# Varying a minibinder against a phage tail protein

The target is a phage tail protein from Rhodospirillales.

Target sequence: MAKPIGGTCYFKVDGVQLELASDDVTIDIQATEKKGVVAGYYTESDCIPSIEGEFVVPRSFPMQKILRMDNGTITVELKSGLTASLSGAYLADRAPVEGGKGTIKMKFEGTRGEWL

Starting binder: SPREEEIARLRHKVANLKRAPVNYKNYIELFKKTGNQMVPELIRQKADVEIELAEVERELAEAES

The two are predicted to dock like this:
Amino acid sequence: MAKPIGGTCYFKVDGVQLELASDDVTIDIQATEKKGVVAGYYTESDCIPSIEGEFVVPRSFPMQKILRMDNGTITVELKSGLTASLSGAYLADRAPVEGGKGTIKMKFEGTRGEWL
Amino acid sequence: SPREEEIARLRHKVANLKRAPVNYKNYIELFKKTGNQMVPELIRQKADVEIELAEVERELAEAES
Repeated sequence: MAKPIGGTCYFKVDGVQLELASDDVTIDIQATEKKGVVAGYYTESDCIPSIEGEFVVPRSFPMQKILRMDNGTITVELKSGLTASLSGAYLADRAPVEGGKGTIKMKFEGTRGEWL
Repeated sequence: SPREEEIARLRHKVANLKRAPVNYKNYIELFKKTGNQMVPELIRQKADVEIELAEVERELAEAES
């Protein structure tokens, strides 16, 4: 199994850099699912574009912005040079998962994802 | 129509505001377990969002009546 040389250079929410606790960022922004249905009609796929990371959450962490966000833009640049963008972004409605040592896994969902 | 546009705007705002209290609750619960000093401020922010949501819900109800 070959992965791009791992890691993330930047994780930004509306231009604000968040501190990643791990270089592993899960990017799931190709949410197209074909069904034998009318074009533009969604039926059995639940592929909401999303980006998930594990973050250090210090006192300066922009918690209010993140928790209230309803149409943000998330930008993730990988060490490979690829950049993912998630538009219409908000924090997914699920229980946060503690990553240990004062870190938190956070999942963001959005309306549109794209590789730049 | 202006009325229909206002109703649509308020419905969108309500839908967006409903996510925040749930997320605040979940993060407050997590941070309480770790003794995180942000808990009092998160509780205050959640209350502020709940007040705002109730206000927008009243506005929506008036616009729809």

Nothing here is measured: all structures and outcomes are computed predictions.

## N16E+Y24Q

Predicted binding to the target after N16E+Y24Q is greatly reduced. In the starting design, our first parent, binder Asn16 rests against target Asp70 and binder Tyr24 against target Leu67, both from helix 1. The variant cannot be placed reliably on the target, and neither change can be blamed alone. We keep the parent.

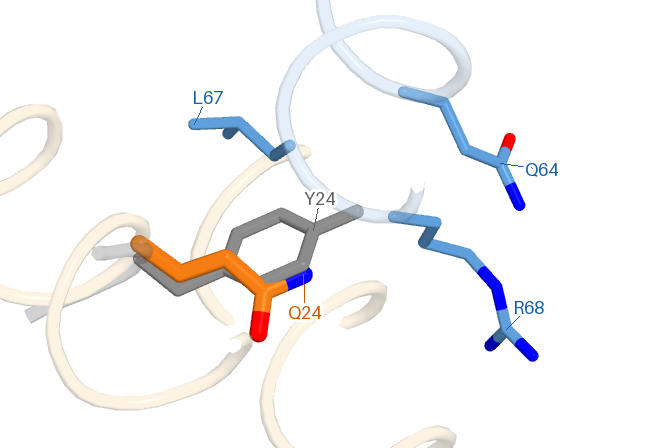
Y24Q laid onto the parent's pose, with the old side chain gray, the new one orange, and target Gln64, Leu67 and Arg68 blue. Each close-up shows one of several predicted models, with close polar atoms joined by dashes; the text counts only contacts that most of the models share.

## N16H

Applied to the parent, N16H is predicted to strongly disfavor binding. Histidine keeps the contact with target Asp70 and adds a hydrogen bond to the backbone of target Arg68, while binder Gln37 gains one to target Arg59. These gains do not explain the result. The change is dropped.

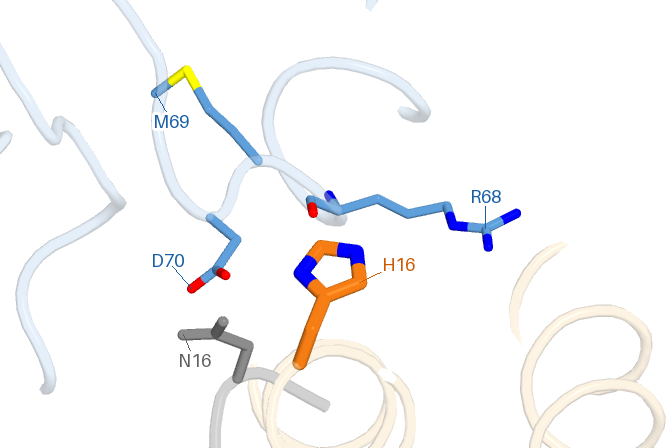
N16H beside target Arg68, Met69 and Asp70.

## V22L+L42E

For V22L+L42E, the computation gives much weaker binding. In the parent, binder Val22 only grazes target Asp93, while binder Leu42, on helix 2, leans on target Met63. No dependable complex emerges for the variant. A charge beside the hydrophobic methionine could be costly, but the changes are not separated, and both are discarded.

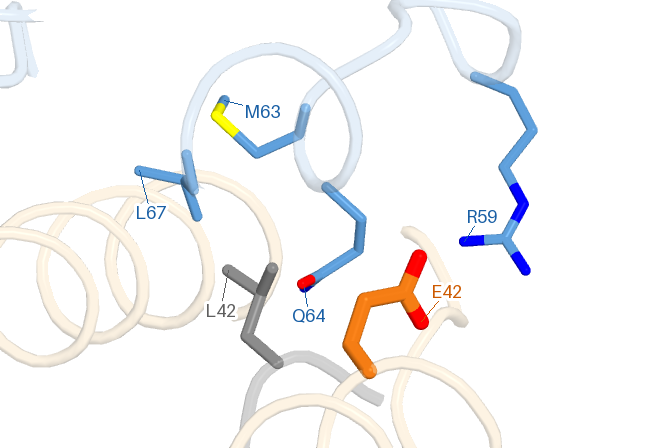
L42E with target Arg59, Met63, Gln64 and Leu67.

## A20V

The call for A20V is that predicted binding is up. Binder Ala20, on helix 1, hardly reaches target Leu67, whereas valine sits against target Arg68. Its extra methyl groups probably fill space beside the arginine, whose long stem offers a nonpolar surface. This variant becomes the parent.

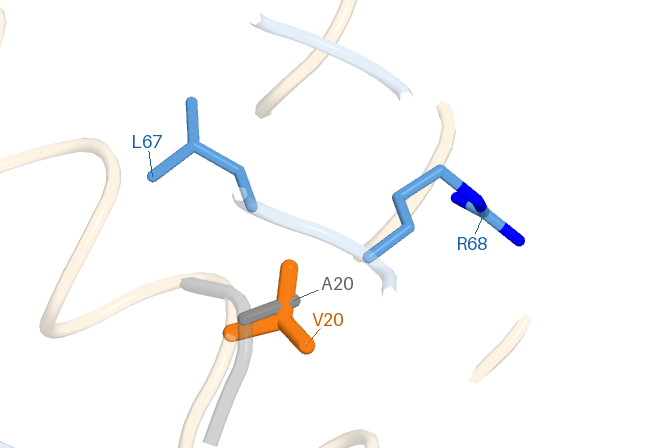
A20V next to target Leu67 and Arg68.

## R19Y

Modelled binding after R19Y is much weaker. Binder Arg19, on helix 1, lies against target Tyr90 and Asp93, and the variant has no trustworthy placement. A flexible, positive side chain plausibly suits this aromatic and acidic pair better than a rigid, neutral ring does. Arginine stays.

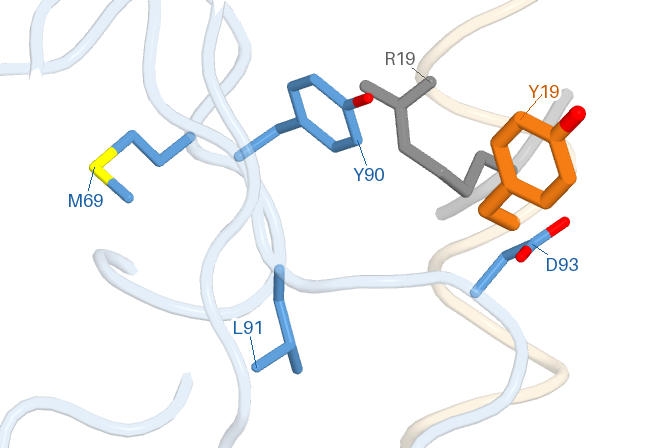
R19Y among target Met69, Tyr90, Leu91 and Asp93.

## Y24Q+F31H

The Y24Q+F31H variant is expected to bind far less tightly than the parent. Binder Tyr24 covers target Leu67, and binder Phe31, further along helix 1, covers target Met63 and Ile104. The new contacts are uncertain, but more polar side chains probably match these greasy surfaces poorly. Neither change is kept.

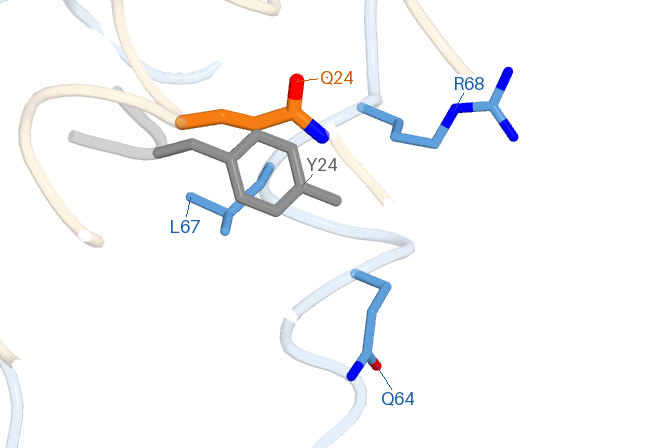
Y24Q near target Gln64, Leu67 and Arg68.

## F31D

After F31D, predicted binding is sharply reduced. The binder gives up the ring that meets target Met63 and Ile104, and no convincing bound arrangement is found. Aspartate is short and costly to shield from water, which suggests that this site needs nonpolar bulk. The parent stands.

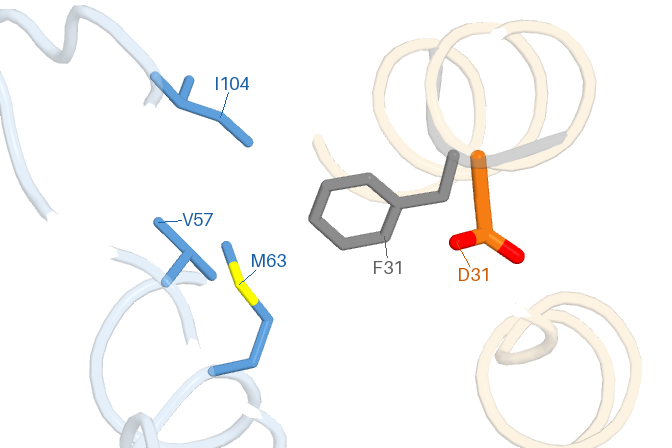
F31D laid onto the parent's pose, with target Val57, Met63 and Ile104.

## Y24S

Made in the parent, Y24S heavily disfavors modelled binding. The variant's position on the target is unresolved. Serine is probably too small and polar to cover target Leu67 as tyrosine does, in keeping with the poor results of both variants containing Y24Q. We retain tyrosine.

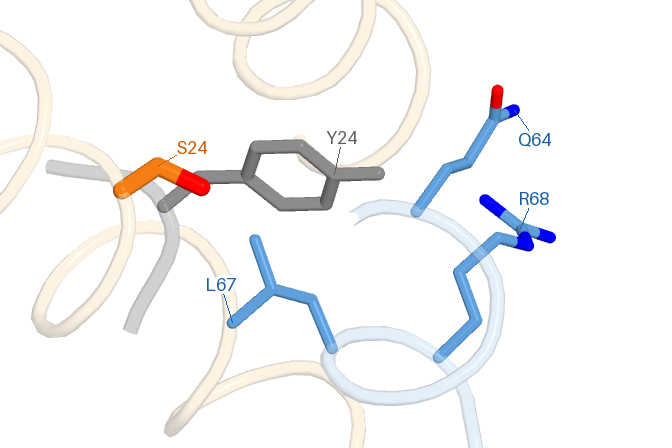
Y24S with target Gln64, Leu67 and Arg68.

## Q45M

Much weaker binding is computed for Q45M. At this helix 2 position, both glutamine and methionine touch target Gln64. Elsewhere, binder Met38 gains a contact with target Met63 as binder Leu42 loses its own. The target's glutamine may prefer a polar neighbor, though the contacts hardly explain so large a drop. The change is set aside.

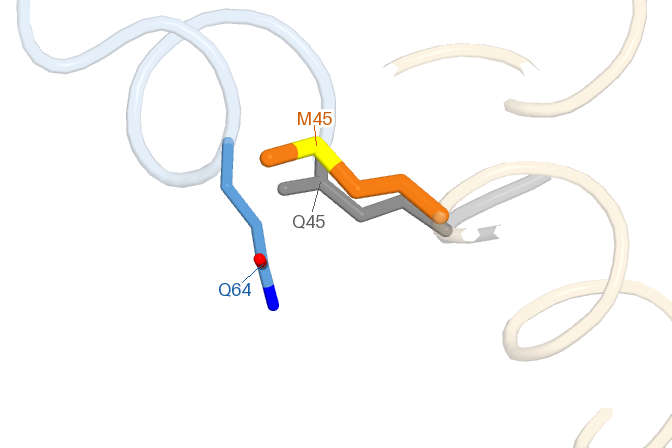
Q45M beside target Gln64.

## M38D

For M38D, the prediction is that binding goes up. Binder Met38, in the loop between the helices, skims target Val57, Pro58, Arg59 and Met63; aspartate only brushes Arg59. Meanwhile, binder Phe31 and Gln37 settle against target Val57, and binder Asn36 hydrogen-bonds to that valine's backbone.

The benefit may come from a better-seated loop, perhaps helped by a negative charge near target Arg59, although no salt bridge appears. M38D joins A20V in the parent.

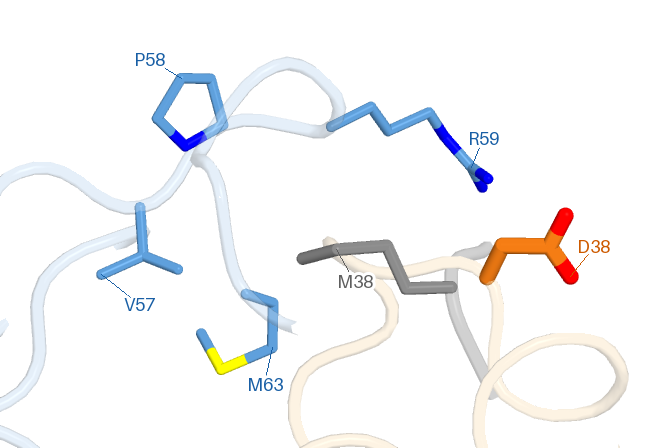
M38D with target Val57, Pro58, Arg59 and Met63.

## Q45L

Binding after Q45L is predicted to be far weaker. Leucine still meets target Gln64, and binder Val20 and Tyr27 gain contacts with target Leu67 and Ile104, respectively. However, binder Asn36 loses its hydrogen bond to target Val57. With methionine also faring badly, glutamine's polar amide seems to matter here, and we keep it.

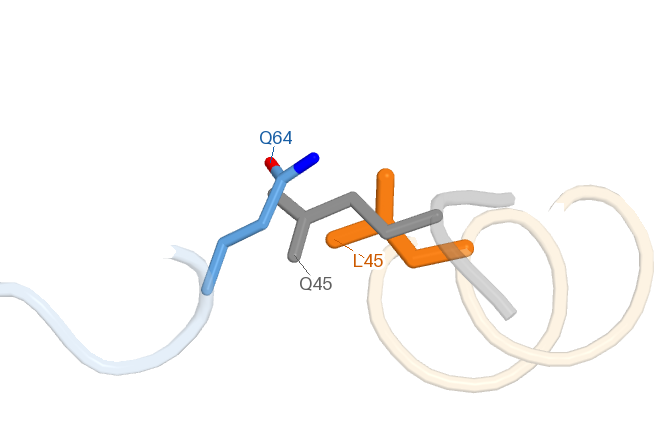
Q45L next to target Gln64.

## L42I

The L42I variant is expected to bind less tightly than the parent. Binder Leu42 rests on target Met63, which isoleucine scarcely reaches. The two side chains are equal in size, but isoleucine branches closer to the backbone, so shape is the likely cause. Leucine stays.

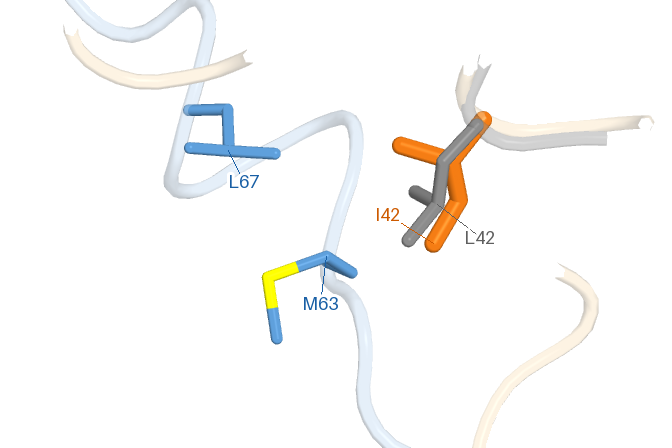
L42I near target Met63 and Leu67.

## N16H+N36Q

Predicted binding improves after N16H+N36Q. Binder His16 keeps the contact with target Asp70 and adds a hydrogen bond to the backbone of target Arg68. In the loop, binder Gln36 preserves the bond to target Val57 and also reaches target Gly102, touching it and hydrogen-bonding to its backbone. Binder His12 gains a hydrogen bond to target Asp70, while binder Leu42 loses its contact with target Met63.

Glutamine's extra length is a tempting explanation, since N16H alone fares badly. But that result comes from a different parent, and N36Q is not tested alone. Both changes are carried forward.

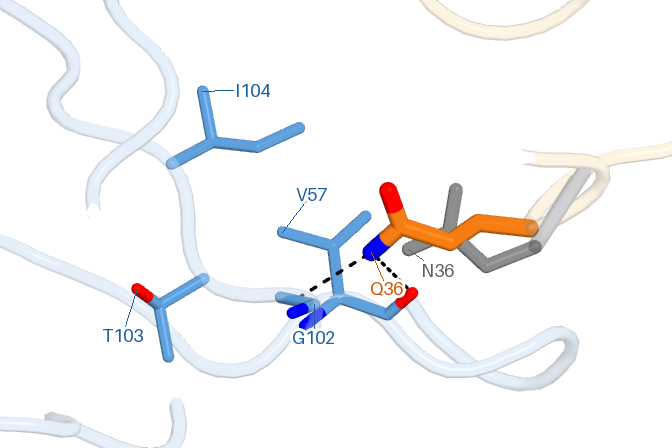
N36Q with target Val57, Gly102, Thr103 and Ile104.

## Y24F

Applied to this new parent, Y24F disfavors predicted binding. The ring still covers target Leu67 and now meets target Arg68, and binder Arg19 gains a contact with target Asp93. Yet target Arg68 loses both its contact with binder Val49 and its salt bridge to binder Glu52. Tyrosine's hydroxyl may help keep that arginine near helix 2. The change is dropped.

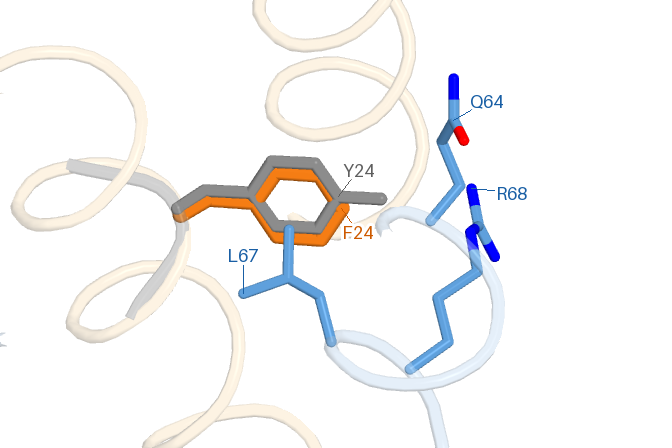
Y24F beside target Gln64, Leu67 and Arg68.

## Q37S

The computation gives weaker binding for Q37S. Binder Gln37, in the loop, lies against target Val57 and hydrogen-bonds to the backbone of target Pro58; serine merely grazes target Arg59. Binder Gln36 picks up target Ile104 but loses its bond to target Val57. Serine seems too short to anchor the loop, and the parent stands.

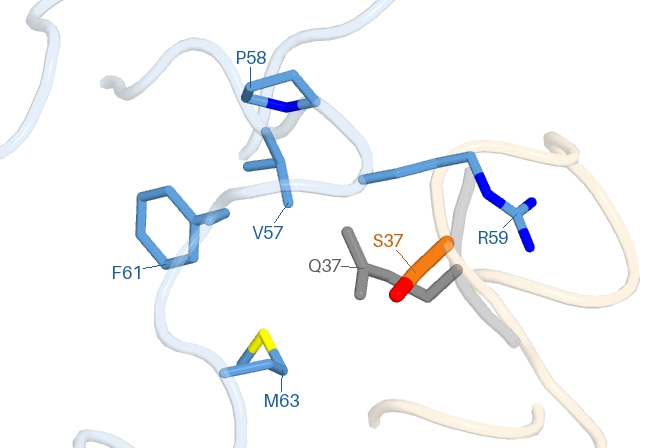
Q37S among target Val57, Pro58, Arg59, Phe61 and Met63.

## H12N+Y27V

The call for H12N+Y27V is that modelled binding is down. On helix 1, binder Asn12 has no lasting contact to replace histidine's bond to target Asp70. Binder Tyr27 spans target Met63, Leu67, Leu91 and Pro96, of which valine keeps only Leu67. The hydrogen bond to target Val57 also passes from binder Gln36 to Gln37. Either smaller side chain could be responsible, and neither is kept.

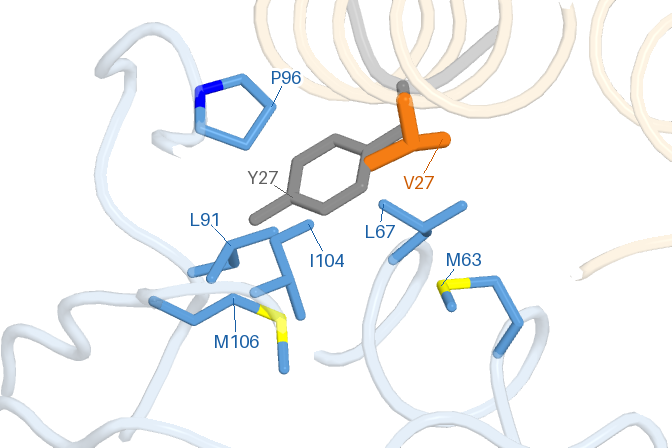
Y27V with target Met63, Leu67, Leu91, Pro96, Ile104 and Met106.

## L30I+Q36R

The L30I+Q36R variant is predicted to hold the target less tightly than the parent. Binder Leu30, on helix 1, touches target Pro96, Glu98 and Ile104; isoleucine retains only Pro96. Binder Arg36 hydrogen-bonds to the target backbone at Val57 and Pro58, giving up Gly102.

Binder Arg19, Asn26 and Tyr27 gain contacts, but binder Gln37 loses its hold on target Val57 and Pro58, and binder Gln45 loses a hydrogen bond to target Gln64. Poorer helix fit and competition within the loop may both contribute. We keep the parent.

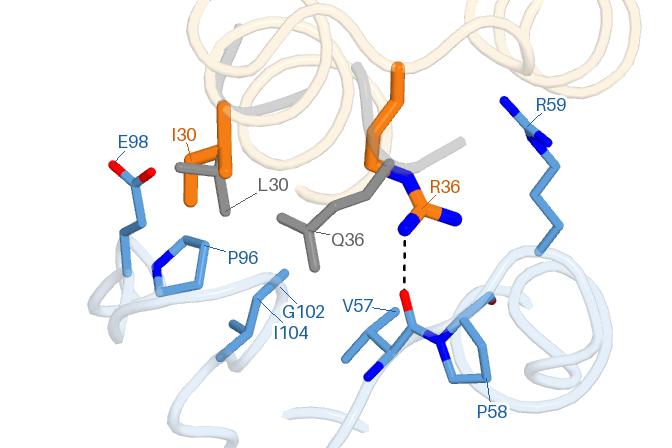
Q36R and L30I with target Val57, Pro58, Arg59, Pro96, Glu98, Gly102 and Ile104.

## The resulting design

The best design carries N16H+A20V+N36Q+M38D and is predicted to bind far better than the start, with a confidently modelled interface.

Final binder: SPREEEIARLRHKVAHLKRVPVNYKNYIELFKKTGQQDVPELIRQKADVEIELAEVERELAEAES

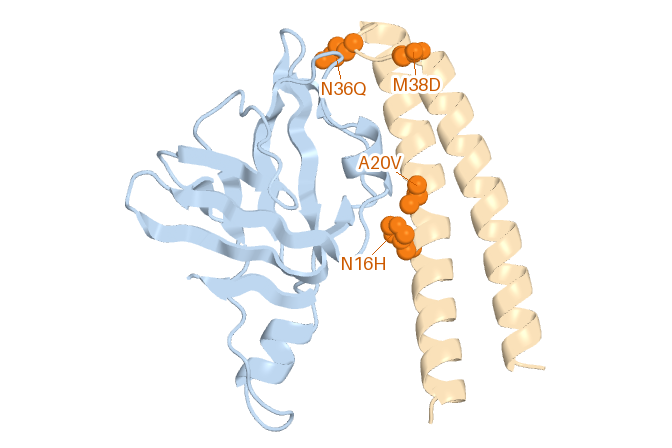
The final complex, with the target pale blue, the binder pale orange and the side chains that differ from the start as orange spheres.

## What this target wants from a binder

The predictions favor large hydrophobic and aromatic side chains along helix 1. Binder Tyr24, Tyr27, Leu30 and Phe31 cover the target patch formed by Met63, Leu67, Leu91, Pro96 and Ile104, with single changes directly supporting binder positions 24 and 31. Nearby, binder Val20 suits target Arg68, and binder Arg19 suits target Tyr90.

Around this core, the models favor polar partners. Binder Gln45 pairs with target Gln64, binder Glu52 with target Arg68, and binder His12 and His16 with target Asp70, although His16 is supported only alongside the other retained changes. The binder's loop does best with Gln36 and Gln37, long enough to reach the target backbone, and with aspartate rather than methionine at 38.

In the binder, the predictions argue against shrinking Tyr24 or removing its hydroxyl, placing aspartate at 31 or tyrosine at 19, shortening Gln37, swapping Leu42 for isoleucine, and making position 45 hydrophobic.